The surface this antibody fragment covers is mostly β-strand, a patch of small alanine, threonine and valine side chains with acidic residues and loops close by. It belongs to a cupin from Actinomycetes, and the sequence may be just one domain of that protein.

Target: MTRVRRLADVDVPVEALPSDEVVAGAPAAGTVALATIGGAEVGLWRMTEGTATDVEVDEAFVVLSGRATIRFAGGEAIEIASGDLVTLVAGERTEWTVHEALTKLYVA

Starting Fv: VH: QVQLVQSGAEVKKPGSSVKVSCKASGGIFEQYVIHWVRQAPGQGLEWIGRILIQLDETNYNQKFKGRATITADKSTSTAYMELSSLRSEDTAVYYCARGQINLRLPLDYWGQGTLVTVSS VL: QIQLTQSPSSLSASVGDRVTITCSASSSIRFLYWYQQKPGKAPKAWIYYASNLQSGVPSRFSGSGSGTDYTLTISSLQPEDFATYYCQQYEGFLSTFGGGTKVEIK

This is the structural model for those sequences.
């Protein structure tokens, strides 16, 4: 078990998103689990440029790199970039437009 | 796209062990959570446990109290479930199924099932 | 461990009927999953997060519920819907299935 992880050294391999989730472009995404604690998973998620839909889980994340817009079903939209802390609620329907390939550190 | 292919049917005596394999193709195996689920003849689905492959972390249904061991071999993209101290009530079809790391997604791909028969 | 109780265990219905299946949890869960299984086949993912249909699932299926009480509804039963339906929960990396509900043609 490694107590310290250099996140810059962790690769997040990506695969094309399922076509029924893709709205525009050819986005790809992937996830690397780093740890579990208290019933939550800590990991990295990466998505490349494009627009895709999702149904969220209870989650907090910090953007490590990249930029995106998240649009919520209720009409809210937020712009996110490196250093931003974001929370999501389970069941929220979203549309992510990734402007620069984004990597986030999440707890979910 | 993603496929899970399981090892063939087995006939076992009470008290012995069985190890069922589940070979994955397609996708990125290290990003999977592999679940094992069994179904006795005429009965419902019973969750055995799962492995988070990237962390080699396992969680088990308490019912299987140290009898089940789930492992994965990244080099062959194969998960395994070993059940020891077999009894007649362990006769079932054993399935492997994939969940994704991003948690709480359904088991979207299932293996074809492996019949394990325990008889004297 | 969280127990899931499905009701009814079986039912007979005619093509065109509205069918409702319930799944009750022994303690509050955040979301429930549904699977369809036909004889001799592996289960298929059907509904996730209580109410979201998997790709390819006909719109006559719906799911609802929160906390401890969940339902799956088929608004107008079709011949291909005769199967066994299972609910599943997944909390804290542990899972259980409900006992199943077999839907048969009358």
């Amino acid at each position: 078990m490694t107590r310290v992880r250099r996140l810059a050294d962790v690769d997040v391999p990506v695969e094309a998103l399922p076509s029924d989730e893709v709205v525009a472009g050819a986005p790809a995404a992937g996830t690397v689990a780093l740890a579990t604690i208290g019933g939550a998973e800590v990991g990295l998620w990466r998505m490349t440029e494009g627009t895709a839909t999702d149904v969220e889980v209870d989650e907090a994340f910090v953007v490590l790199s990249g930029r995106a817009t998240i649009r919520f079903a209720g009409g809210e939209a937020i712009e996110i970039a490196s250093g931003d802390l974001v929370t999501l609620v389970a069941g929220e329907r979203t549309e992510w437009t990734v402007h620069e390939a984004l990597t986030k550190l999440y707890v979910a | 796209q993603v496929q899970l292919v399981q090892s063939g049917a087995e006939v076992k005596k009470p008290g012995s062990s069985v190890k069922v394999s589940c070979k994955a193709s397609g996708g990125i195996f290290e990003q999977y959570v592999i679940h094992w689920v069994r179904q006795a003849p005429g009965q419902g689905l019973e969750w055995i446990g799962r492995i988070l492959i990237q962390l080699d972390e396992t969680n088990y249904n308490q019912k299987f109290k140290g009898r089940a061991t789930i492992t994965a071999d990244k080099s062959t993209s194969t998960a395994y479930m070993e059940l020891s101290s077999l009894r007649s009530e362990d006769t079932a079809v054993y399935y492997c199924a994939r969940g994704q790391i991003n948690l709480r997604l359904p088991l979207d791909y299932w293996g074809q099932g492996t019949l394990v028969t325990v008889s004297s | 461990q969280i127990q899931l109780t499905q009701s009814p265990s079986s039912l007979s219905a005619s093509v065109g009927d509205r069918v409702t299946i319930t799944c009750s949890a022994s303690s509050s869960i955040r979301f429930l999953y549904w699977y369809q299984q036909k004889p001799g086949k592996a289960p298929k993912a059907w509904i996730y997060y209580a109410s979201n249909l998997q790709s390819g699932v006909p719109s006559r299926f719906s799911g609802s519920g929160s906390g401890t009480d969940y339902t799956l509804t088929i608004s107008s039963l079709q011949p291909e819907d005769f199967a066994t339906y299972y609910c599943q929960q997944y909390e804290g990396f542990l899972s259980t299935f409900g006992g199943g509900t077999k839907v048969e043609i009358k």

Numbering runs sequentially along each chain, not by an antibody scheme. Nothing here is measured in a lab: every structure and every effect on binding is a computed prediction. Each design makes one substitution in the baseline, the best design so far, and is ranked against it.

Tighter or looser binding after heavy-chain p.Asn102His?

Prediction: tighter. In CDR-H3, the asparagine only grazes target Val57, while histidine settles against target Thr31, Glu59 and Tyr106. Its larger polar ring plausibly suits a site offering both an acid and an aromatic neighbour. Heavy-chain Gln54 also gains packing with target Ala33. This design becomes the baseline.

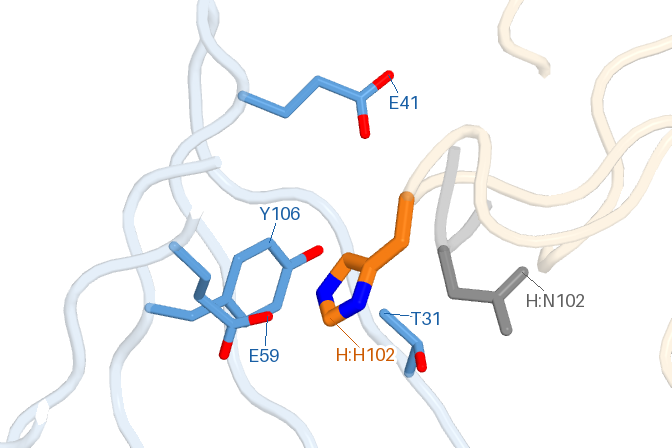
Heavy-chain p.Asn102His, with the old side chain in gray, the new one in orange, and target Thr31, Glu41, Glu59 and Tyr106 in blue. Only one of the repeated predictions is pictured each time, with dashes for its possible hydrogen bonds; the discussion ignores those that don't recur across predictions.

Suppose we introduce heavy-chain p.Leu55Ser. What happens to binding?

Prediction: it decreases sharply. This CDR-H2 leucine lies across target Ala33, Leu34 and Ala35, a nonpolar stretch of strand. Small, polar serine probably cannot cover that stretch, though the variant yields no reliable bound structure to inspect. The baseline stands.

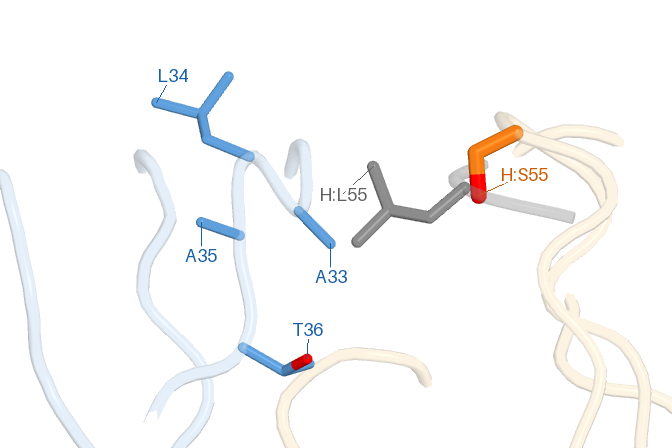
Heavy-chain p.Leu55Ser beside target Ala33, Leu34, Ala35 and Thr36.

If light-chain p.Asn52Ser were the only difference from the baseline, would binding remain the same?

Prediction: no, it would decrease. The CDR-L2 asparagine hydrogen-bonds to target Arg93 and rests against target Val55. Serine hardly reaches either, which suggests that a polar group here also needs enough length. Asparagine stays.

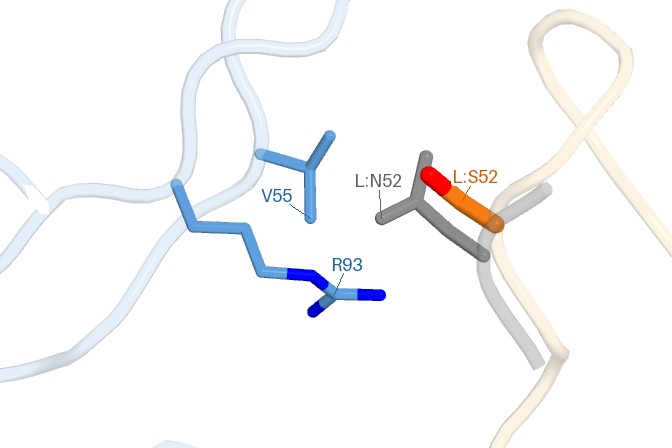
Light-chain p.Asn52Ser with target Val55 and Arg93.

Does heavy-chain p.Leu55Val make binding tighter or looser?

Prediction: much looser, so leucine stays. Valine is still hydrophobic, but it is shorter and branches closer to the backbone. It may be unable to span target Ala33 through Ala35 as leucine does, although the modelled complex is too uncertain to confirm this.

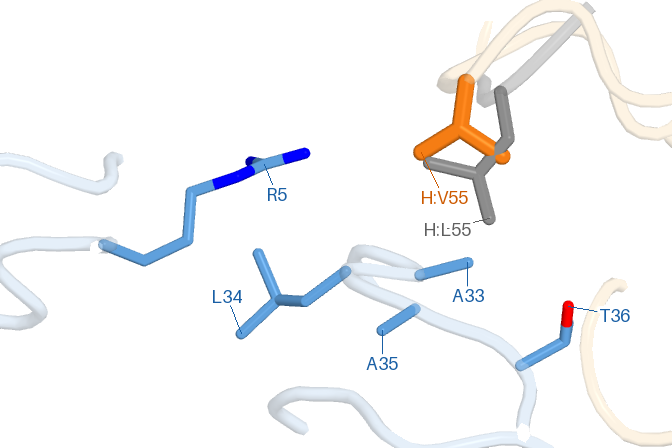
Heavy-chain p.Leu55Val with target Arg5 and Ala33 through Thr36.

What happens to binding if we introduce heavy-chain p.Ile101Val?

Prediction: it stays about the same. Both side chains sit against target Thr31 and Ala33 from this CDR-H3 position, so isoleucine's extra carbon seems to add little. Heavy-chain Gln54 picks up a hydrogen bond to the backbone of target Ala33, with no clear net benefit. The baseline is unchanged.

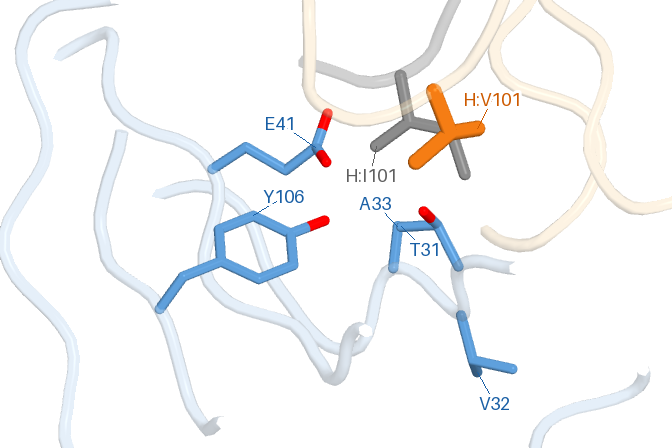
Heavy-chain p.Ile101Val among target Thr31, Val32, Ala33, Glu41 and Tyr106.

With heavy-chain p.Leu103Ile as the only change, would binding remain the same?

Prediction: no, it would decrease. Leucine and isoleucine alike just brush target Val57 from CDR-H3, so the contacts do not explain the drop. The substitution is not kept.

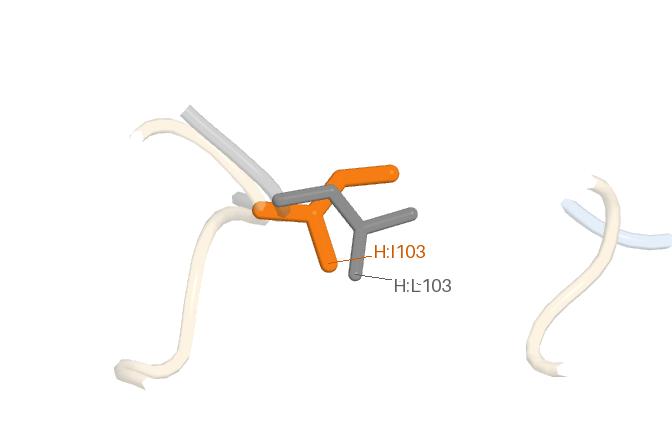
Heavy-chain p.Leu103Ile, with no target residue near enough to draw.

Tighter or looser after light-chain p.Phe93Gly?

Prediction: looser. The CDR-L3 phenylalanine spreads over target Thr36, Gly39, Ala40 and Glu41. Glycine, with no side chain, makes no lasting contact, and heavy-chain Ile101 also loses touch with target Ala33. The missing coverage is the likely cost, and the baseline holds.

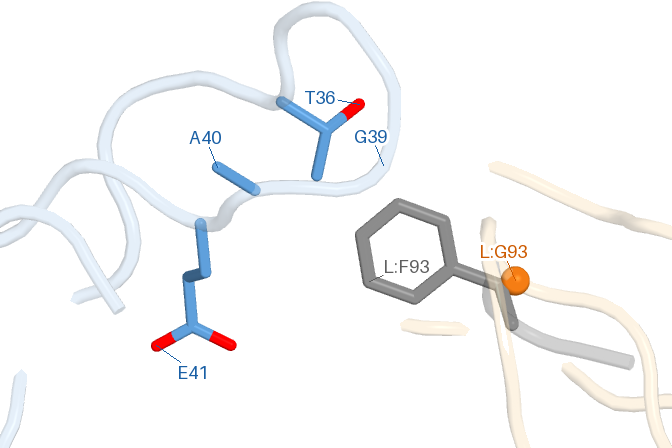
Light-chain p.Phe93Gly facing target Thr36, Gly39, Ala40 and Glu41.

Say we introduce light-chain p.Phe93Leu. How does binding respond?

Prediction: it decreases. Of the ring's partners, leucine retains only target Gly39, and a contact gained between light-chain Phe31 and target Ala90 does not make up the difference. This patch appears to favor a broad, flat side chain over one that is merely hydrophobic. Phenylalanine stays.

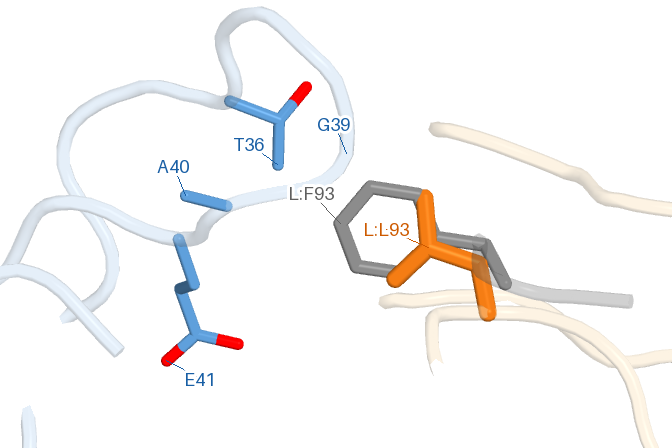
Light-chain p.Phe93Leu with target Thr36, Gly39, Ala40 and Glu41.

If heavy-chain p.Leu55Gln were the sole difference from the baseline, would binding hold steady?

Prediction: no, it would fall steeply, and the substitution is dropped. Glutamine has ample length, but brings a polar amide to where leucine meets target Ala33, Leu34 and Ala35. A chemical mismatch is a reasonable guess, since the variant cannot be placed on the target with confidence.

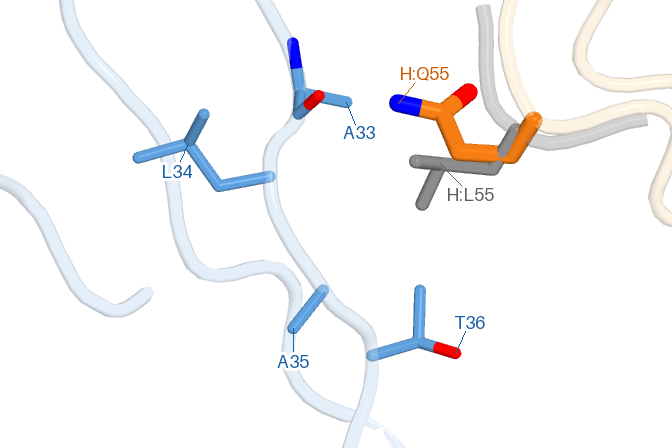
Heavy-chain p.Leu55Gln laid onto the earlier design's pose, beside target Ala33 through Thr36.

Is binding tighter or looser with heavy-chain p.Gln31Leu?

Prediction: looser. This CDR-H1 glutamine hydrogen-bonds to the backbone of target Pro13 and Thr31 and leans on the latter. Leucine's side chain cannot form those bonds and only skims target Thr31, which probably accounts for the loss. Nearby, heavy-chain Ile28 lets go of target Pro13, and heavy-chain Gln54 trades packing with target Ala33 for a hydrogen bond to its backbone. Glutamine is retained.

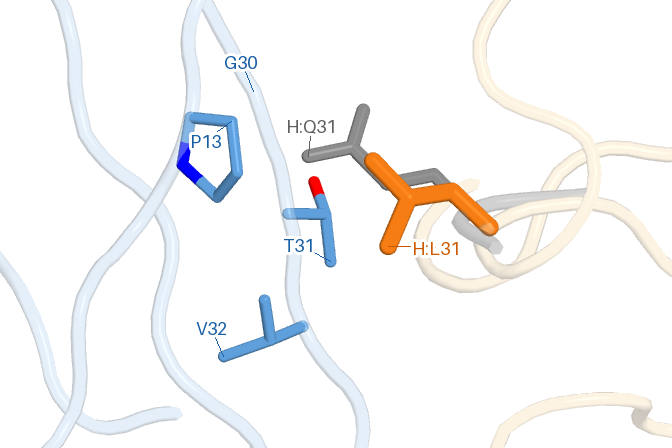
Heavy-chain p.Gln31Leu near target Pro13, Gly30, Thr31 and Val32.

Suppose we introduce heavy-chain p.Ile101Leu. What happens to binding?

Prediction: it increases. Leucine keeps isoleucine's contacts with target Thr31 and Ala33 and also reaches target Glu41. The two are isomers, so the gain likely comes from shape, with the branch sitting farther from the backbone. A salt bridge also appears between light-chain Arg30 and target Asp58. This design, which also carries heavy-chain His102, becomes the baseline.

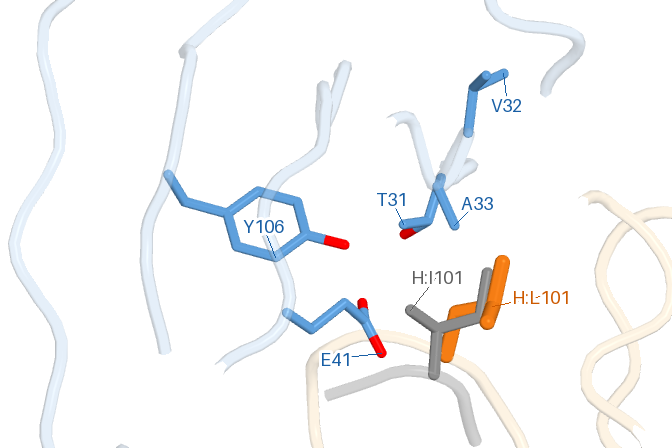
Heavy-chain p.Ile101Leu among target Thr31, Val32, Ala33, Glu41 and Tyr106.

Would binding remain the same if heavy-chain p.Leu55Asn were the only change?

Prediction: no, it would decrease greatly. Asparagine is close to leucine in size but polar, and presumably a poor partner for target Ala33 through Ala35. No dependable binding geometry emerges, so its own contacts are unknown. Leucine stays.

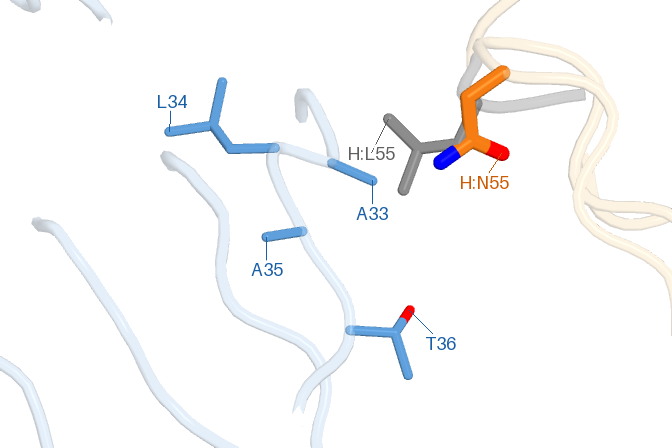
Heavy-chain p.Leu55Asn beside target Ala33, Leu34, Ala35 and Thr36.

Tighter or looser binding after light-chain p.Tyr49Leu?

Prediction: looser. The CDR-L2 tyrosine covers target Val55 and Val57, while leucine reaches only Val55, suggesting that the ring's span matters. Heavy-chain Arg104 gains a salt bridge to target Asp54 but gives up its hydrogen bond to the backbone of target Ala108. Light-chain Arg30 and Phe93 also lose target Asp58 and Glu41, respectively. The baseline stands.

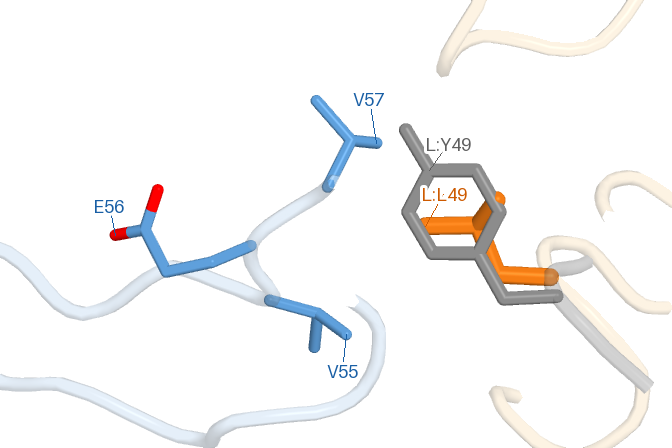
Light-chain p.Tyr49Leu with target Val55, Glu56 and Val57.

What happens to binding when we introduce heavy-chain p.His102Glu?

Prediction: it decreases sharply. In this baseline, histidine nestles against target Trp45, Glu59 and Tyr106, hydrogen-bonding to Glu59 and, through its own backbone, to target Glu41. Glutamate touches target Thr31, Trp45 and Tyr106 but makes neither bond, and its negative charge is probably repelled by those two acids. The light-chain contacts with target Asp58 and Glu41 disappear too. Histidine stays.

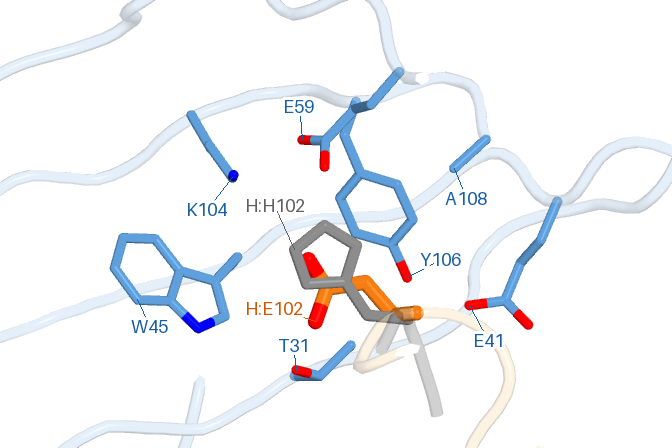
Heavy-chain p.His102Glu amid target residues including Glu41, Trp45, Glu59 and Tyr106.

If heavy-chain p.His102Ala were the only difference, would binding be unchanged?

Prediction: no, it would decrease. Alanine gives up the histidine's packing and hydrogen bonds, and scarcely meets target Thr31 and Glu41. Heavy-chain Leu101 and Arg104 and light-chain Phe93 also shed contacts. The drop is milder than with glutamate, consistent with an empty site costing less than a repulsive charge. The baseline holds.

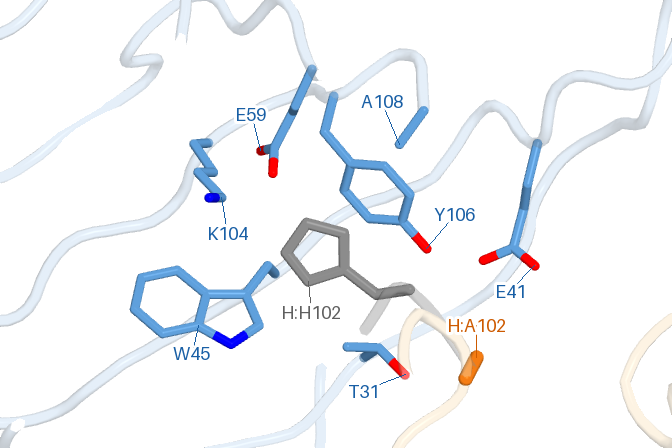
Heavy-chain p.His102Ala amid target residues including Thr31, Glu41, Trp45, Glu59 and Tyr106.

Does heavy-chain p.Glu57Ser tighten or loosen binding?

Prediction: it loosens it. The CDR-H2 glutamate rests against target Thr36 and hydrogen-bonds to it, whereas serine, apparently too short, holds no consistent contact. Heavy-chain Ile28 gains target Val14, but heavy-chain Leu101 slips off target Thr31 and Ala33, and heavy-chain His102 loses its backbone bond to target Glu41. Glutamate is kept.

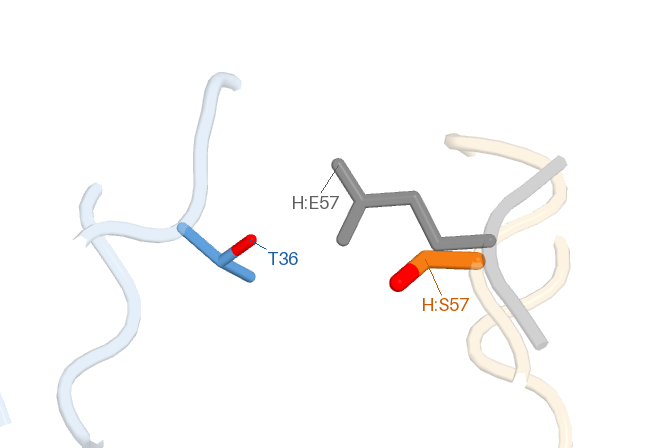
Heavy-chain p.Glu57Ser next to target Thr36.

Say we introduce heavy-chain p.Leu103Lys. What happens to binding?

Prediction: it increases. Leucine makes only glancing contact with target Asp54 and Val57. Lysine forms a salt bridge with target Asp54, hydrogen-bonds to the backbone of target Val55 and lies along target Val57. Its hydrocarbon stem and positive tip seem well matched to a valine beside an acid. The gain comes even though heavy-chain Ile28 loses its backbone hydrogen bond to target Glu15 and light-chain Arg30 its salt bridge to target Asp58. Lysine is carried forward.

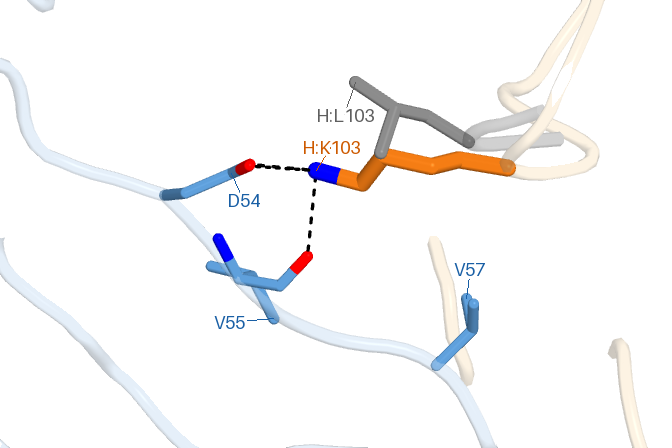
Heavy-chain p.Leu103Lys with target Asp54, Val55 and Val57.

The top-ranked design of the series is heavy-chain p.Ile101Leu/p.Asn102His/p.Leu103Lys. It is predicted to bind far better than the start, and its interface is modelled with confidence.

Final Fv: VH: QVQLVQSGAEVKKPGSSVKVSCKASGGIFEQYVIHWVRQAPGQGLEWIGRILIQLDETNYNQKFKGRATITADKSTSTAYMELSSLRSEDTAVYYCARGQLHKRLPLDYWGQGTLVTVSS VL: QIQLTQSPSSLSASVGDRVTITCSASSSIRFLYWYQQKPGKAPKAWIYYASNLQSGVPSRFSGSGSGTDYTLTISSLQPEDFATYYCQQYEGFLSTFGGGTKVEIK

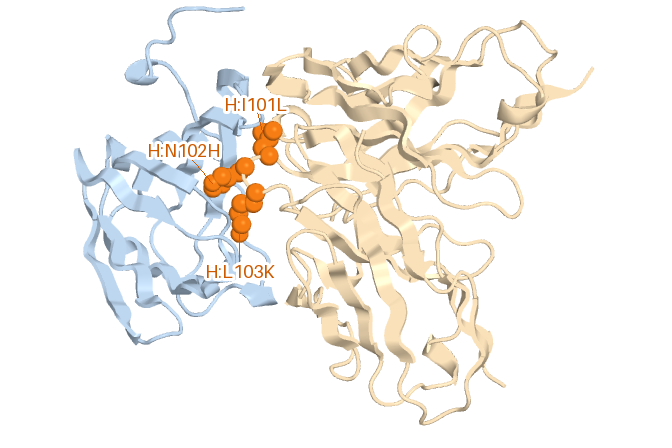
The whole final complex, with the target in pale blue, the binder in pale orange and the side chains that differ from the start as orange spheres.

So what does this target want from a binder? In CDR-H3, the predictions favor heavy-chain Leu101 for nonpolar packing over target Thr31 and Ala33, heavy-chain His102 for a hydrogen-bonding ring beside target Trp45, Glu59 and Tyr106, and heavy-chain Lys103 for a positive charge that reaches target Asp54. In CDR-H2, they strongly favor heavy-chain Leu55 on the target's nonpolar strand, where both size and hydrophobicity appear to count.

Around that core, they favor aromatic rings at light-chain Tyr49 and Phe93, and polar side chains long enough to hydrogen-bond at heavy-chain Gln31, heavy-chain Glu57 and light-chain Asn52. Trimming these side chains or swapping them for leucine lowers predicted binding in each case tried. The predictions weigh most heavily against a shorter or polar residue at heavy-chain position 55 and a negative charge at heavy-chain position 102.